KaiB domain-containing protein and a nanobody: mutations at the interface, one mutant at a time

The target is a KaiB domain-containing protein from Cyanobacteriota.
Target sequence: MGKDWQFEVYFLPDSRYGGRGMLQELRKLLQQRLGENYELMEIDVGAAPEQAEANRVVAIPTLIRRRPLPECRYLGAIDAAKLDCLLELPTQELQ
Starting nanobody, the first baseline: QVQLVEYGGGSVQAGGYLRLSCVASGSDFSPLGLGWYRQAPGKERELVASISFFSRTKYADSVKGRFTISRDNAKNTVYLQMNSLKPEDTAVYYCAAGAYSPSRIDYWGQGTQVTVSS

Folding the sequences together gives this model.
């Protein structure tokens, strides 16, 4: 590992809200805030539906912060303000 | 947060039909699993029909052949076409969104009343 920040994003490539455009924007925002100090696992729900079910993903996009603890998650399209809220503190409530 | 709003409930006579719809609104997301549950007075809430994002469906035995679930992913909407209605179908019908496991529904609508009179 070696990265302080670890995320998973659940998406569908051709969907309106959680598609390739959202992923490109999310990667830019993470790079801008964290440099190289993050890992992002991108999970295509169409290819791995069992993984989405196991993690109780009910909609796309869903962004889960696995590290730092505690884990938290955000449901919906990610913009800079929403990502900044997720990055601030371990006590941020799951949305 | 997910907000689910049901439409299309009402009163019909036995043999009639209704079409319910449920819109998932208030955010920029696409629900993966959607479904309809119902609860008659004095009974537990039961699954009526569910549909995955990829249009895989499940139905309660009591409604197979009479009810059809469908979805419009562009509108975040799920539909329930209810044909050949019987008095036993009288219940509050709830839209639900959650994981594909029936035992774990994370979001419910407020419900819409369906009344079927003989």
């Amino acid at each position: 590992m070696g990265k302080d920040w670890q995320f998973e994003v659940y998406f569908l490539p051709d969907s309106r809200y959680g598609g390739r455009g959202m992923l490109q924007e999310l990667r830019k925002l993470l790079q801008q805030r964290l440099g190289e100090n993050y890992e992002l696992m991108e999970i295509d729900v169409g290819a791995a539906p069992e993984q989405a079910e196991a993690n109780r993903v009910v909609a796309i996009p869903t962004l889960i912060r696995r590290r730092p603890l505690p884990e938290c998650r955000y449901l919906g399209a990610i913009d800079a303000a929403k990502l900044d809220c997720l990055l601030e503190l371990p006590t941020q409530e799951l949305q | 947060q997910v907000q689910l709003v049901e439409y299309g409930g009402g009163s019909v006579q036995a043999g009639g039909y209704l079409r319910l719809s449920c819109v998932a609104s208030g955010s920029d997301f696409s629900p993966l699993g959607l479904g309809w549950y119902r609860q008659a007075p004095g009974k537990e809430r039961e699954l009526v029909a569910s549909i995955s994002f990829f249009s895989r469906t499940k139905y309660a035995d009591s409604v197979k052949g009479r009810f059809t679930i469908s979805r419009d992913n562009a509108k975040n909407t799920v539909y329930l076409q209810m044909n050949s209605l019987k008095p036993e179908d009288t219940a509050v019908y709830y839209c639900a969104a959650g994981a594909y496991s029936p035992s774990r529904i994370d979001y419910w609508g407020q419900g819409t009343q369906v009344t079927v009179s003989s």
Every structure here is modelled, and every effect on binding comes from a computed interface score rather than an experiment.

1. What happens when the nanobody's second and third binding loops (CDR2 and CDR3) each take one mutation, Phe54→Asn and Ser101→His? In the baseline, Phe54 in CDR2 packs against the target's Leu12 and Gly46, while Ser101 in CDR3 only grazes the target's Glu53. Result: predicted binding is stronger, and this mutant becomes the baseline. Yet neither Asn54 nor His101 holds a steady contact with the target, so the contacts do not explain the gain.

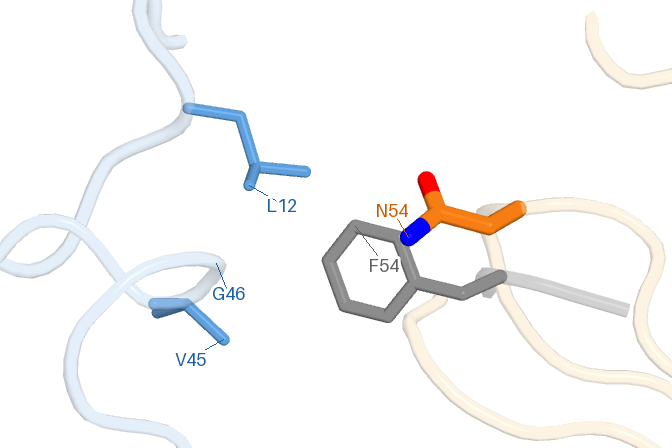
Close-up of Phe54→Asn near the target's Leu12, Val45 and Gly46, with the old side chain in gray, the new one in orange and the target's residues in blue. Each close-up shows one of several predicted models, with close polar atoms joined by dashes; a bond that most other predictions lack is treated as absent in the text.

2. Can a greasy side chain replace a charged one in CDR1? This mutant carries Asp28→Ile, along with Arg104→Thr in CDR3. Asp28 packs on the target's Tyr17, Gly76 and Ala77, shares a backbone-to-backbone hydrogen bond with Ala77, and uses its side chain for a hydrogen bond to Ala77's backbone and a salt bridge with Lys82. Arg104 packs on the target's Arg56, a like charge, and its side chain hydrogen-bonds to Glu53's backbone. Result: predicted binding is much weaker, and the baseline stays. The model finds no placement it trusts, so there are no new contacts to read. Isoleucine's lack of any polar side-chain group may be part of the trouble, though the two mutations are not separated.

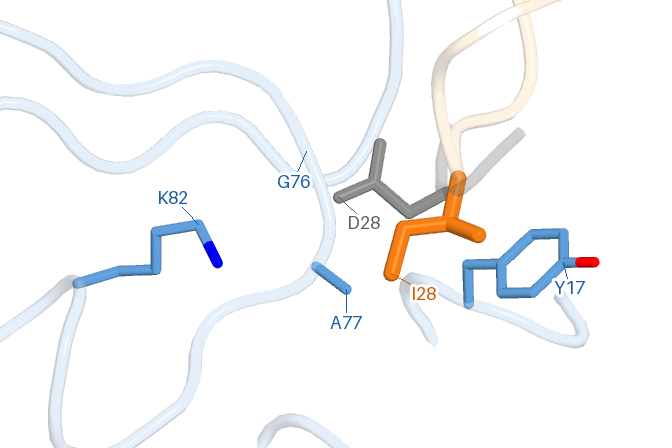
Close-up of Asp28→Ile near the target's Tyr17, Gly76, Ala77 and Lys82.

3. What do Phe53→Pro in CDR2 and Asp106→Phe in CDR3 do together? Phe53 packs on the target's Leu12, Val45 and Gly46. Asp106 forms a salt bridge with the target's Arg56 and packs on Val58. Result: predicted binding is greatly reduced, so the baseline is kept. Again the modelled complex has no reliable pose. Proline offers less greasy surface than phenylalanine, which probably suits Leu12 and Val45 poorly, but Asp106→Phe may matter just as much.

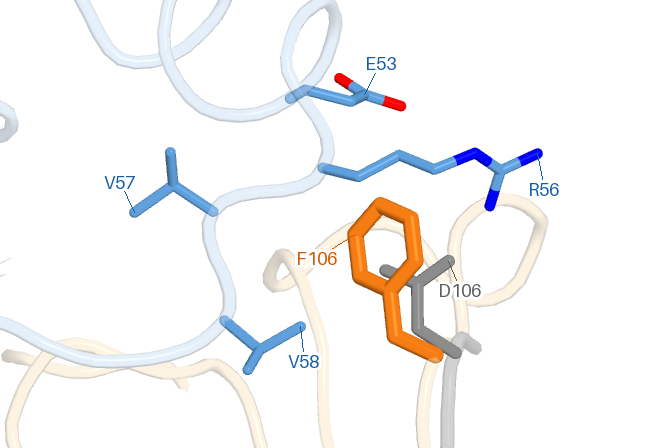
Close-up of Asp106→Phe, laid onto the earlier design's pose, near the target's Glu53, Arg56, Val57 and Val58.

4. If a large aromatic residue sits at position 53, does a larger one do as well? Here Phe53→Trp is joined by Gly98→Gln in CDR3. Phe53 has the same neighbors as before, the target's Leu12, Val45 and Gly46, and Gly98 comes only lightly against the target's Val58. Result: far weaker predicted binding, with the baseline unchanged. No dependable pose emerges. Both new side chains are bulkier than the old ones, so crowding is a plausible cause, at either site or both.

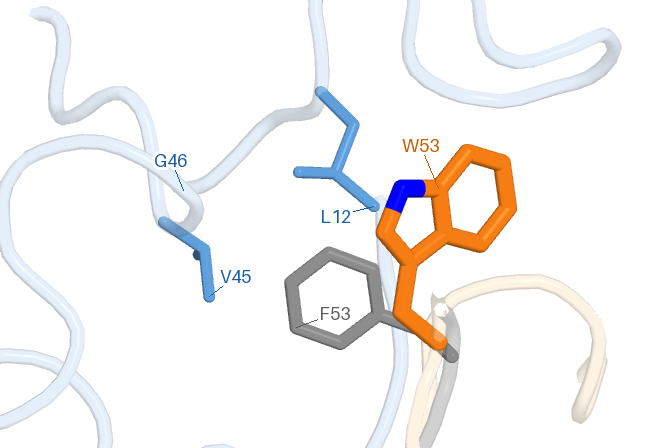
Close-up of Phe53→Trp, laid onto the earlier design's pose, near the target's Leu12, Val45 and Gly46.

5. What if the CDR1 residue facing the target's greasy strand turns polar? The mutations are Leu32→Asn and, in CDR3, Ser103→Asp. Leu32 packs across the target's Val45, Val57, Val58, Ala59 and Ile60 and shares a backbone-to-backbone hydrogen bond with Val58. Ser103 hydrogen-bonds to the target's Glu53. Result: predicted binding is weaker, and the baseline stands. Asn32 keeps the backbone bond but packs only on Val58, and Asp103 has no steady contact. The whole pose shifts: Phe53 gains Ala59 and Ile60 and the nanobody's Asn73 gains Leu12, while Ala99 and Arg104 lose their contacts with Glu53 and Tyr100 loses Pro49. Polar asparagine is likely a poor match for that greasy patch.

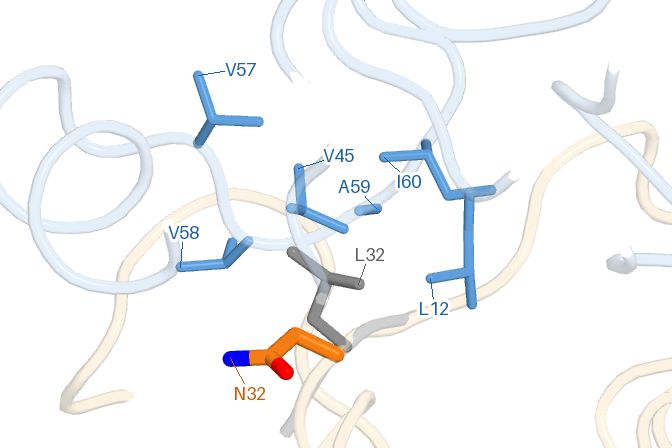
Close-up of Leu32→Asn near the target's Leu12, Val45, Val57, Val58, Ala59 and Ile60.

6. Would an aromatic ring serve at position 28? This mutant has Asp28→Phe and Gly98→Tyr. Asp28 still packs beside the target's Tyr17, Gly76 and Ala77, with its hydrogen bonds to Ala77 and its salt bridge to Lys82; Gly98 still brushes Val58. Result: predicted binding drops by a large margin, and the baseline is retained. The model cannot settle on a pose. Phenylalanine, like isoleucine, brings no polar group to this spot, which may hurt, but the bulky tyrosine at position 98 could be responsible instead.

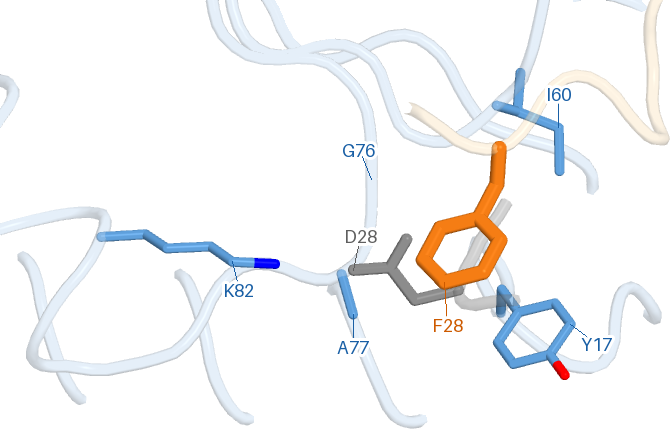
Close-up of Asp28→Phe, laid onto the earlier design's pose, near the target's Tyr17, Ile60, Gly76, Ala77 and Lys82.

7. How do two neighboring tyrosines fare in CDR3, as Ser103→Tyr and Arg104→Tyr? In the baseline, Ser103 hydrogen-bonds to the target's Glu53. Arg104 hydrogen-bonds to Glu53's backbone and packs on Arg56 despite the matching charge. Result: predicted binding is reduced, and the baseline remains. Tyr104 still packs on Arg56 but no longer bonds to Glu53, and Tyr103 finds no steady partner. Losing the Ser103 hydrogen bond is one likely cost, though the pair cannot be pulled apart.

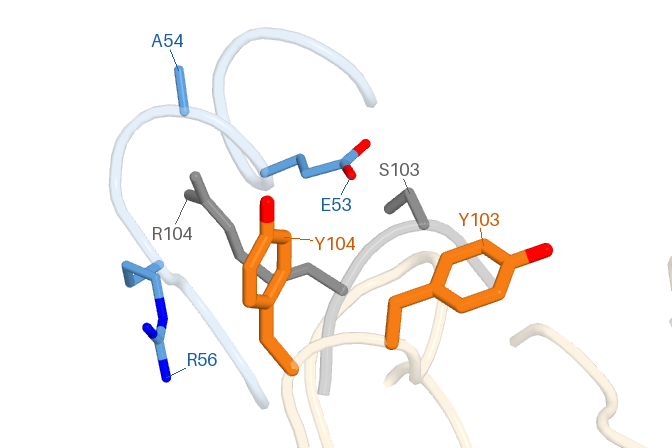
Close-up of Arg104→Tyr and Ser103→Tyr near the target's Glu53, Ala54 and Arg56.

8. What if position 28 gives up its charge but stays polar, while a nearby CDR1 residue turns greasy? The mutations are Asp28→Asn and Ser30→Leu. Asp28 has the packing, hydrogen bonds and salt bridge already described. Ser30 packs on the target's Ile60 and shares a backbone-to-backbone hydrogen bond with it. Result: predicted binding is improved, and this mutant is the new baseline. Asn28 keeps Tyr17, Ala77 and the backbone bond to Ala77, but loses the Gly76 contact, the side-chain bond and the salt bridge. Leu30 keeps both of Ser30's interactions. A larger greasy side chain against Ile60 may help, although neither mutation is tested alone.

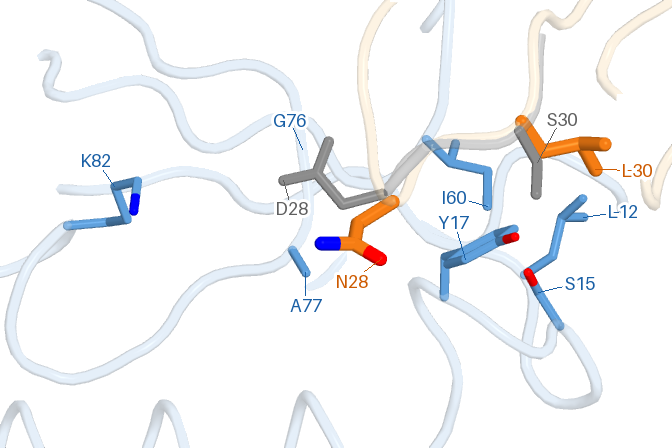
Close-up of Asp28→Asn and Ser30→Leu near the target's Leu12, Ser15, Tyr17, Ile60, Gly76, Ala77 and Lys82.

9. Can CDR1 carry two serines side by side, through Leu30→Ser and Pro31→Ser? Leu30 now packs on the target's Ile60 and holds the backbone bond there; Pro31 just skims Val58 and Ala59. Result: predicted binding is far weaker, so the baseline is not replaced. No trustworthy pose is left to inspect. Serine is small and polar, probably a weaker partner for Ile60 than leucine, but the share owed to position 31 is unknown.

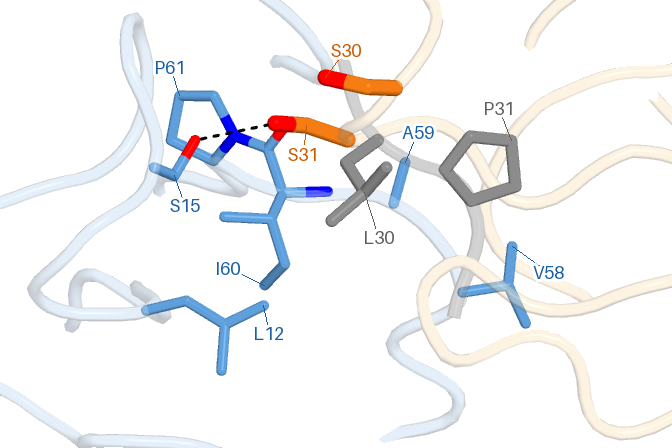
Close-up of Leu30→Ser and Pro31→Ser near the target's Leu12, Ser15, Val58, Ala59, Ile60 and Pro61.

10. Is any greasy residue good enough at position 32? This mutant has Leu32→Val, with Tyr100→Ile in CDR3. Leu32 packs on the target's Val45, Val57, Val58, Ala59 and Ile60 and keeps its backbone bond to Val58, while Tyr100 packs on the target's Pro49. Result: weaker predicted binding; the baseline holds. Val32 retains everything except Val45, Ile100 has no steady contact, and the salt bridge between Asp106 and the target's Arg56 disappears. Valine is smaller than leucine, which may be why Val45 is missed.

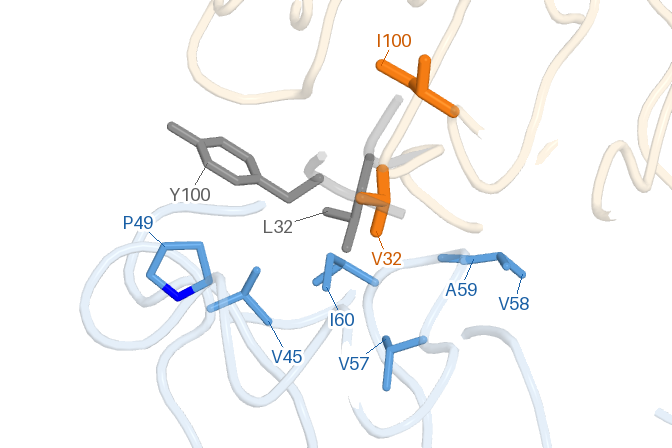
Close-up of Leu32→Val and Tyr100→Ile near the target's Val45, Pro49, Val57, Val58, Ala59 and Ile60.

11. What about a ring that also carries a hydroxyl at position 28? Asn28→Tyr comes with Asp106→Leu. Asn28 packs on the target's Tyr17 and Ala77 and shares the backbone bond with Ala77. Asp106 pairs with the target's Arg56 and packs on Val58. Result: predicted binding is weaker, and the baseline goes on unchanged. Tyr28 keeps the backbone bond but not the packing. Leu106 still packs on Val58 without the salt bridge, and two CDR3 contacts vanish, Ala99 with Glu53 and Tyr107 with Val58. Leucine has no charge to offer Arg56, a possible part of the loss.

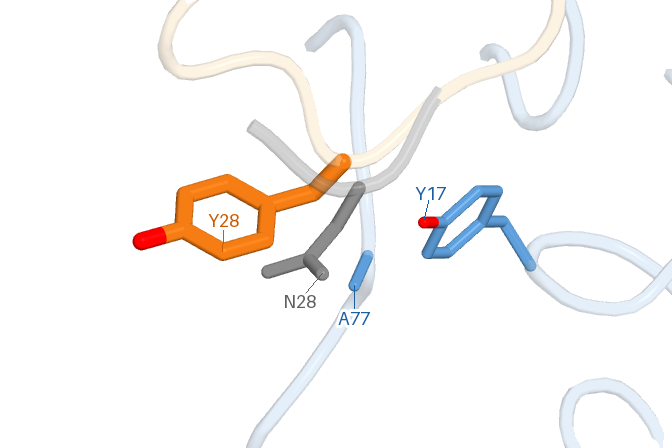
Close-up of Asn28→Tyr near the target's Tyr17 and Ala77.

12. Does isoleucine at position 28 behave differently now that the baseline has changed? The mutations are Asn28→Ile and Leu30→Ser, both in CDR1. Asn28 packs on the target's Tyr17 and Ala77 and bonds to Ala77 through the backbone; Leu30 does the same kind of work at Ile60. Result: predicted binding falls sharply, and the baseline is kept. The model offers no confident arrangement. Isoleucine again removes the polar side chain from position 28, a likely handicap, but the loss of Leu30 is mixed in with it.

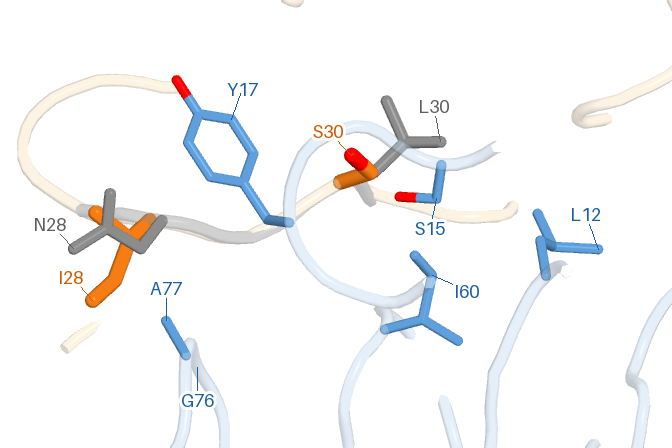
Close-up of Asn28→Ile and Leu30→Ser near the target's Leu12, Ser15, Tyr17, Ile60, Gly76 and Ala77.

13. Can a smaller greasy residue stand in for the CDR1 phenylalanine? Phe29→Val is paired with Gly98→Trp. Phe29 packs on the target's Ala59 and Leu75, and Gly98 lies lightly against Val58. Result: predicted binding is much reduced, leaving the baseline in place. Oddly, Val29 still reaches Ala59 and Leu75, and Trp98 has only the same light touch on Val58. The visible loss is Asn28's backbone bond to Ala77. That seems too little to explain so large a drop.

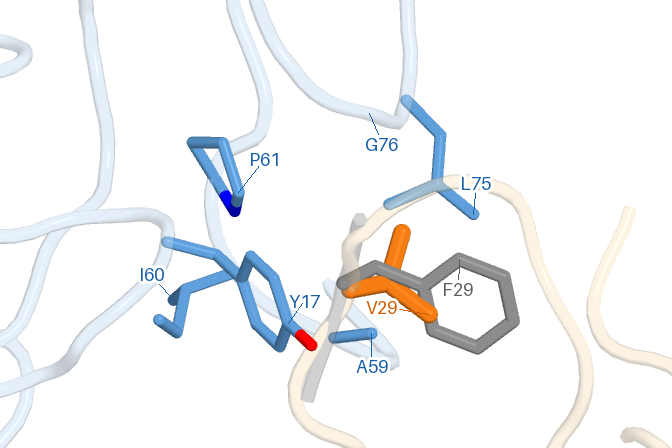
Close-up of Phe29→Val near the target's Tyr17, Ala59, Ile60, Pro61, Leu75 and Gly76.

14. What does a positive charge do beside the target's acidic Glu53? This mutant has Ala99→Ile and His101→Lys, both in CDR3. In the current baseline, Ala99 and His101 both pack on Glu53. Result: predicted binding is weaker, and the baseline survives. Ile99 and Lys101 both still pack on Glu53, and Lys101 even adds a salt bridge with it. The contacts do not account for the loss; they do show that an added salt bridge need not mean a better prediction.

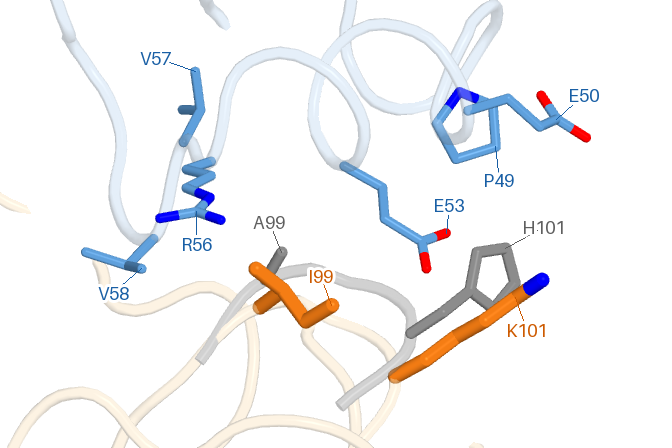
Close-up of Ala99→Ile and His101→Lys near the target's Pro49, Glu50, Glu53, Arg56, Val57 and Val58.

15. If leucine packs on Ile60, might phenylalanine cover more? Leu30→Phe is combined with His101→Ser. Leu30 has its packing and backbone bond at the target's Ile60, and His101 packs on Glu53. Result: predicted binding is reduced; the baseline stays. Phe30 keeps both interactions and also reaches Leu12, while Ser101 only grazes Glu53. The smaller serine's lost packing could outweigh the extra contact, but the mutant does not isolate it.

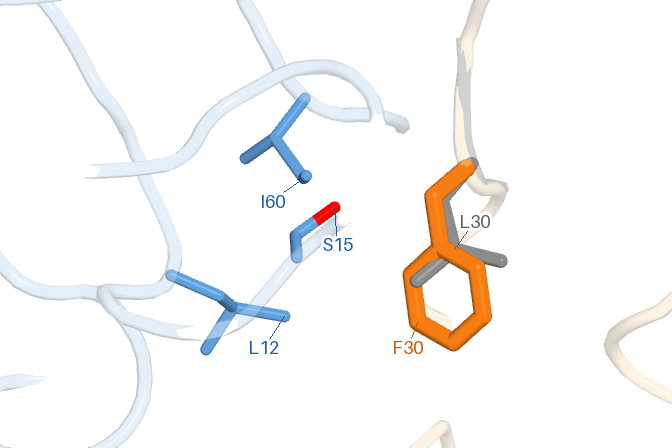
Close-up of Leu30→Phe near the target's Leu12, Ser15 and Ile60.

16. Will position 32 accept an aromatic residue? The mutations are Leu32→Tyr and, in CDR3, Tyr107→Phe. Leu32 packs along the target from Val45 through Val57, Val58, Ala59 and Ile60 and bonds to Val58's backbone through its own. Tyr107 packs on Val58. Result: predicted binding is far weaker, and the baseline does not move. No reliable pose is found. Tyrosine is larger than leucine and adds a polar hydroxyl, so it probably fits the greasy patch badly; the effect of Tyr107→Phe remains unknown.

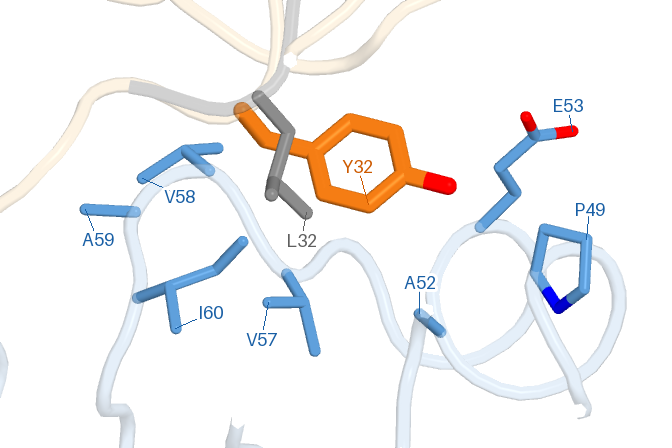
Close-up of Leu32→Tyr near the target's Pro49, Ala52, Glu53, Val57, Val58, Ala59 and Ile60.

17. What if a greasy side chain replaces Pro31 while Arg104 loses its charge? The mutations are Pro31→Ile in CDR1 and Arg104→Thr in CDR3. Pro31 barely meets the target's Val58 and Ala59. Arg104 bonds to Glu53's backbone and packs on the like-charged Arg56. Result: predicted binding is stronger, and this mutant takes over as the baseline. Ile31 now packs on Val58, while Thr104 makes no steady contact. Greasy isoleucine against greasy valine is a reasonable source of gain, though Arg104→Thr may also contribute.

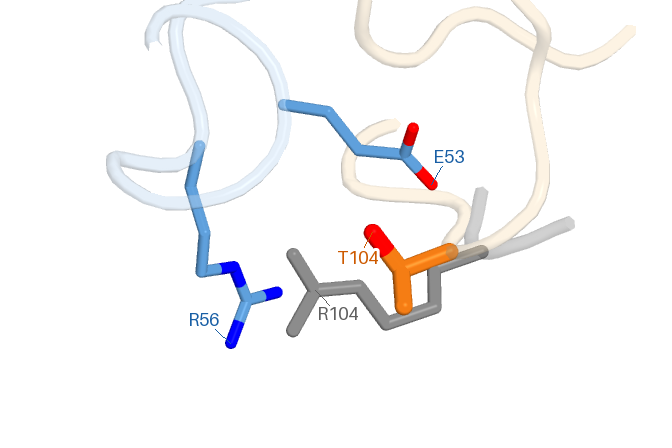
Close-up of Arg104→Thr near the target's Glu53 and Arg56.

18. Does adding only a hydroxyl to Phe53 matter? Phe53→Tyr arrives with Tyr107→Leu. Phe53 packs on the target's Leu12 and Val45 in this baseline, and Tyr107 packs on Val58. Result: predicted binding is weaker, and the baseline is unchanged. Tyr53 keeps Leu12 but loses Val45, and Leu107 hardly meets Val58. Tyr100 also leaves Pro49, and Asp106 leaves Val58. The polar hydroxyl may sit poorly beside greasy neighbors, but position 107 changes too.

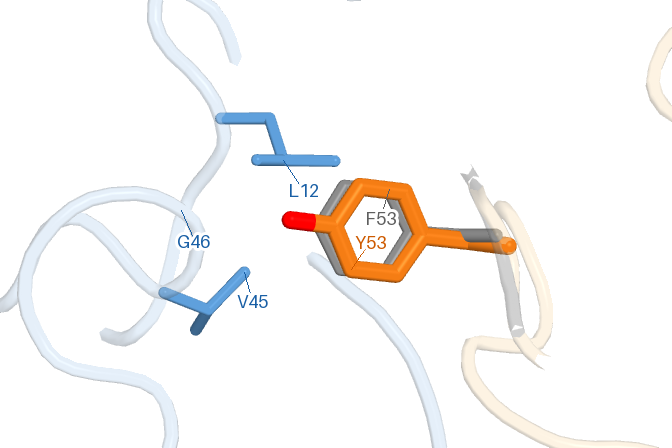
Close-up of Phe53→Tyr near the target's Leu12, Val45 and Gly46.

19. How does CDR3 respond to Ala99→Ser and Pro102→Glu? Ala99 packs on the target's Glu53, and Pro102 has no steady contact. Result: predicted binding is improved, and this mutant becomes the baseline. Ser99 hydrogen-bonds to Glu53, and Glu102 lightly touches it. Nearby, the backbones of Tyr100 and His101 gain hydrogen bonds to Glu53, and His101 gains another to Glu50. Asp106's salt bridge with Arg56 and Tyr107's packing on Val58 are lost. Serine can hydrogen-bond through its side chain where alanine cannot, a likely part of the gain.

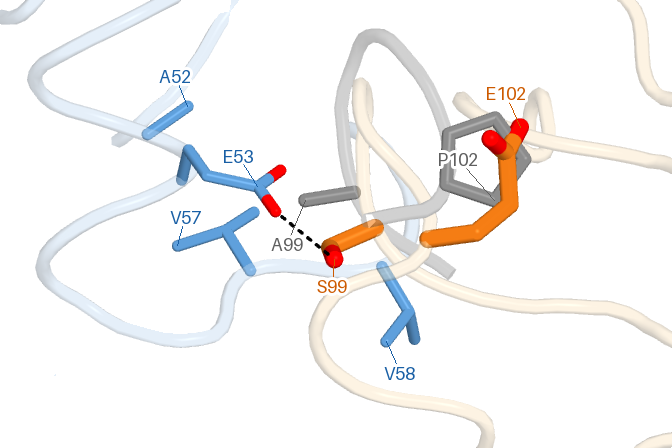
Close-up of Ala99→Ser and Pro102→Glu near the target's Ala52, Glu53, Val57 and Val58.

The last baseline is the best design overall, with much stronger predicted binding than the starting nanobody.
Final nanobody: QVQLVEYGGGSVQAGGYLRLSCVASGSNFLILGLGWYRQAPGKERELVASISFNSRTKYADSVKGRFTISRDNAKNTVYLQMNSLKPEDTAVYYCAAGSYHESTIDYWGQGTQVTVSS

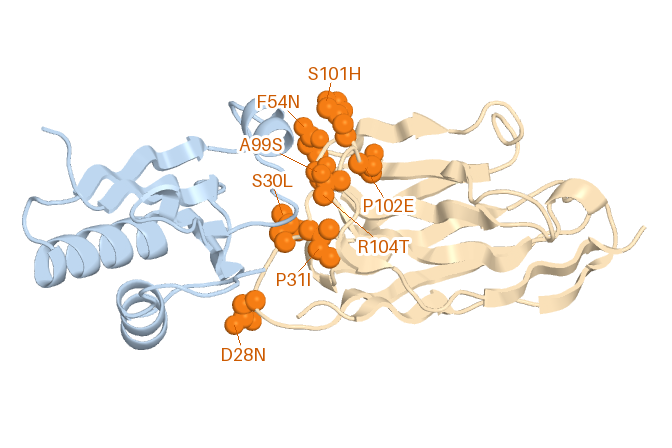
The whole final complex, with the target in pale blue, the nanobody in pale orange and the side chains that differ from the start shown as orange spheres.

What does this target want from a binder? The predictions favor a greasy CDR1 and CDR2 set against Leu12, Val45 and the stretch from Val57 to Ile60. Leucine is the best residue tried at position 32: asparagine, valine and tyrosine all come with weaker predictions. Phenylalanine is likewise favored at position 53 over proline, tryptophan and tyrosine, and at position 29 over valine, the only substitute tried. Leucine at 30 and isoleucine at 31 belong to improved mutants, and replacing them with serine, or Leu30 with phenylalanine, never helps. Position 28 is different: it favors small, polar asparagine, while isoleucine, phenylalanine and tyrosine all accompany losses.

On the CDR3 side, the predictions favor short polar side chains near Glu53, with serine at 99 and 103, and histidine at 101 reaching Glu50 as well. Tyr100 is worth keeping for its contact with Pro49. Gly98 is best left small, since every larger residue there coincides with a large loss. Asp106 is better kept than swapped for phenylalanine or leucine, even though the final design lacks its salt bridge with Arg56. Threonine at 104 appears in one improved mutant and one much weaker one, so its own effect stays open.

The things to avoid, then, are polar groups against the greasy strand, greasy or bulky residues at position 28, and bulk at position 98. Because every mutant carries two mutations, each of these lessons is a lead to test one mutation at a time.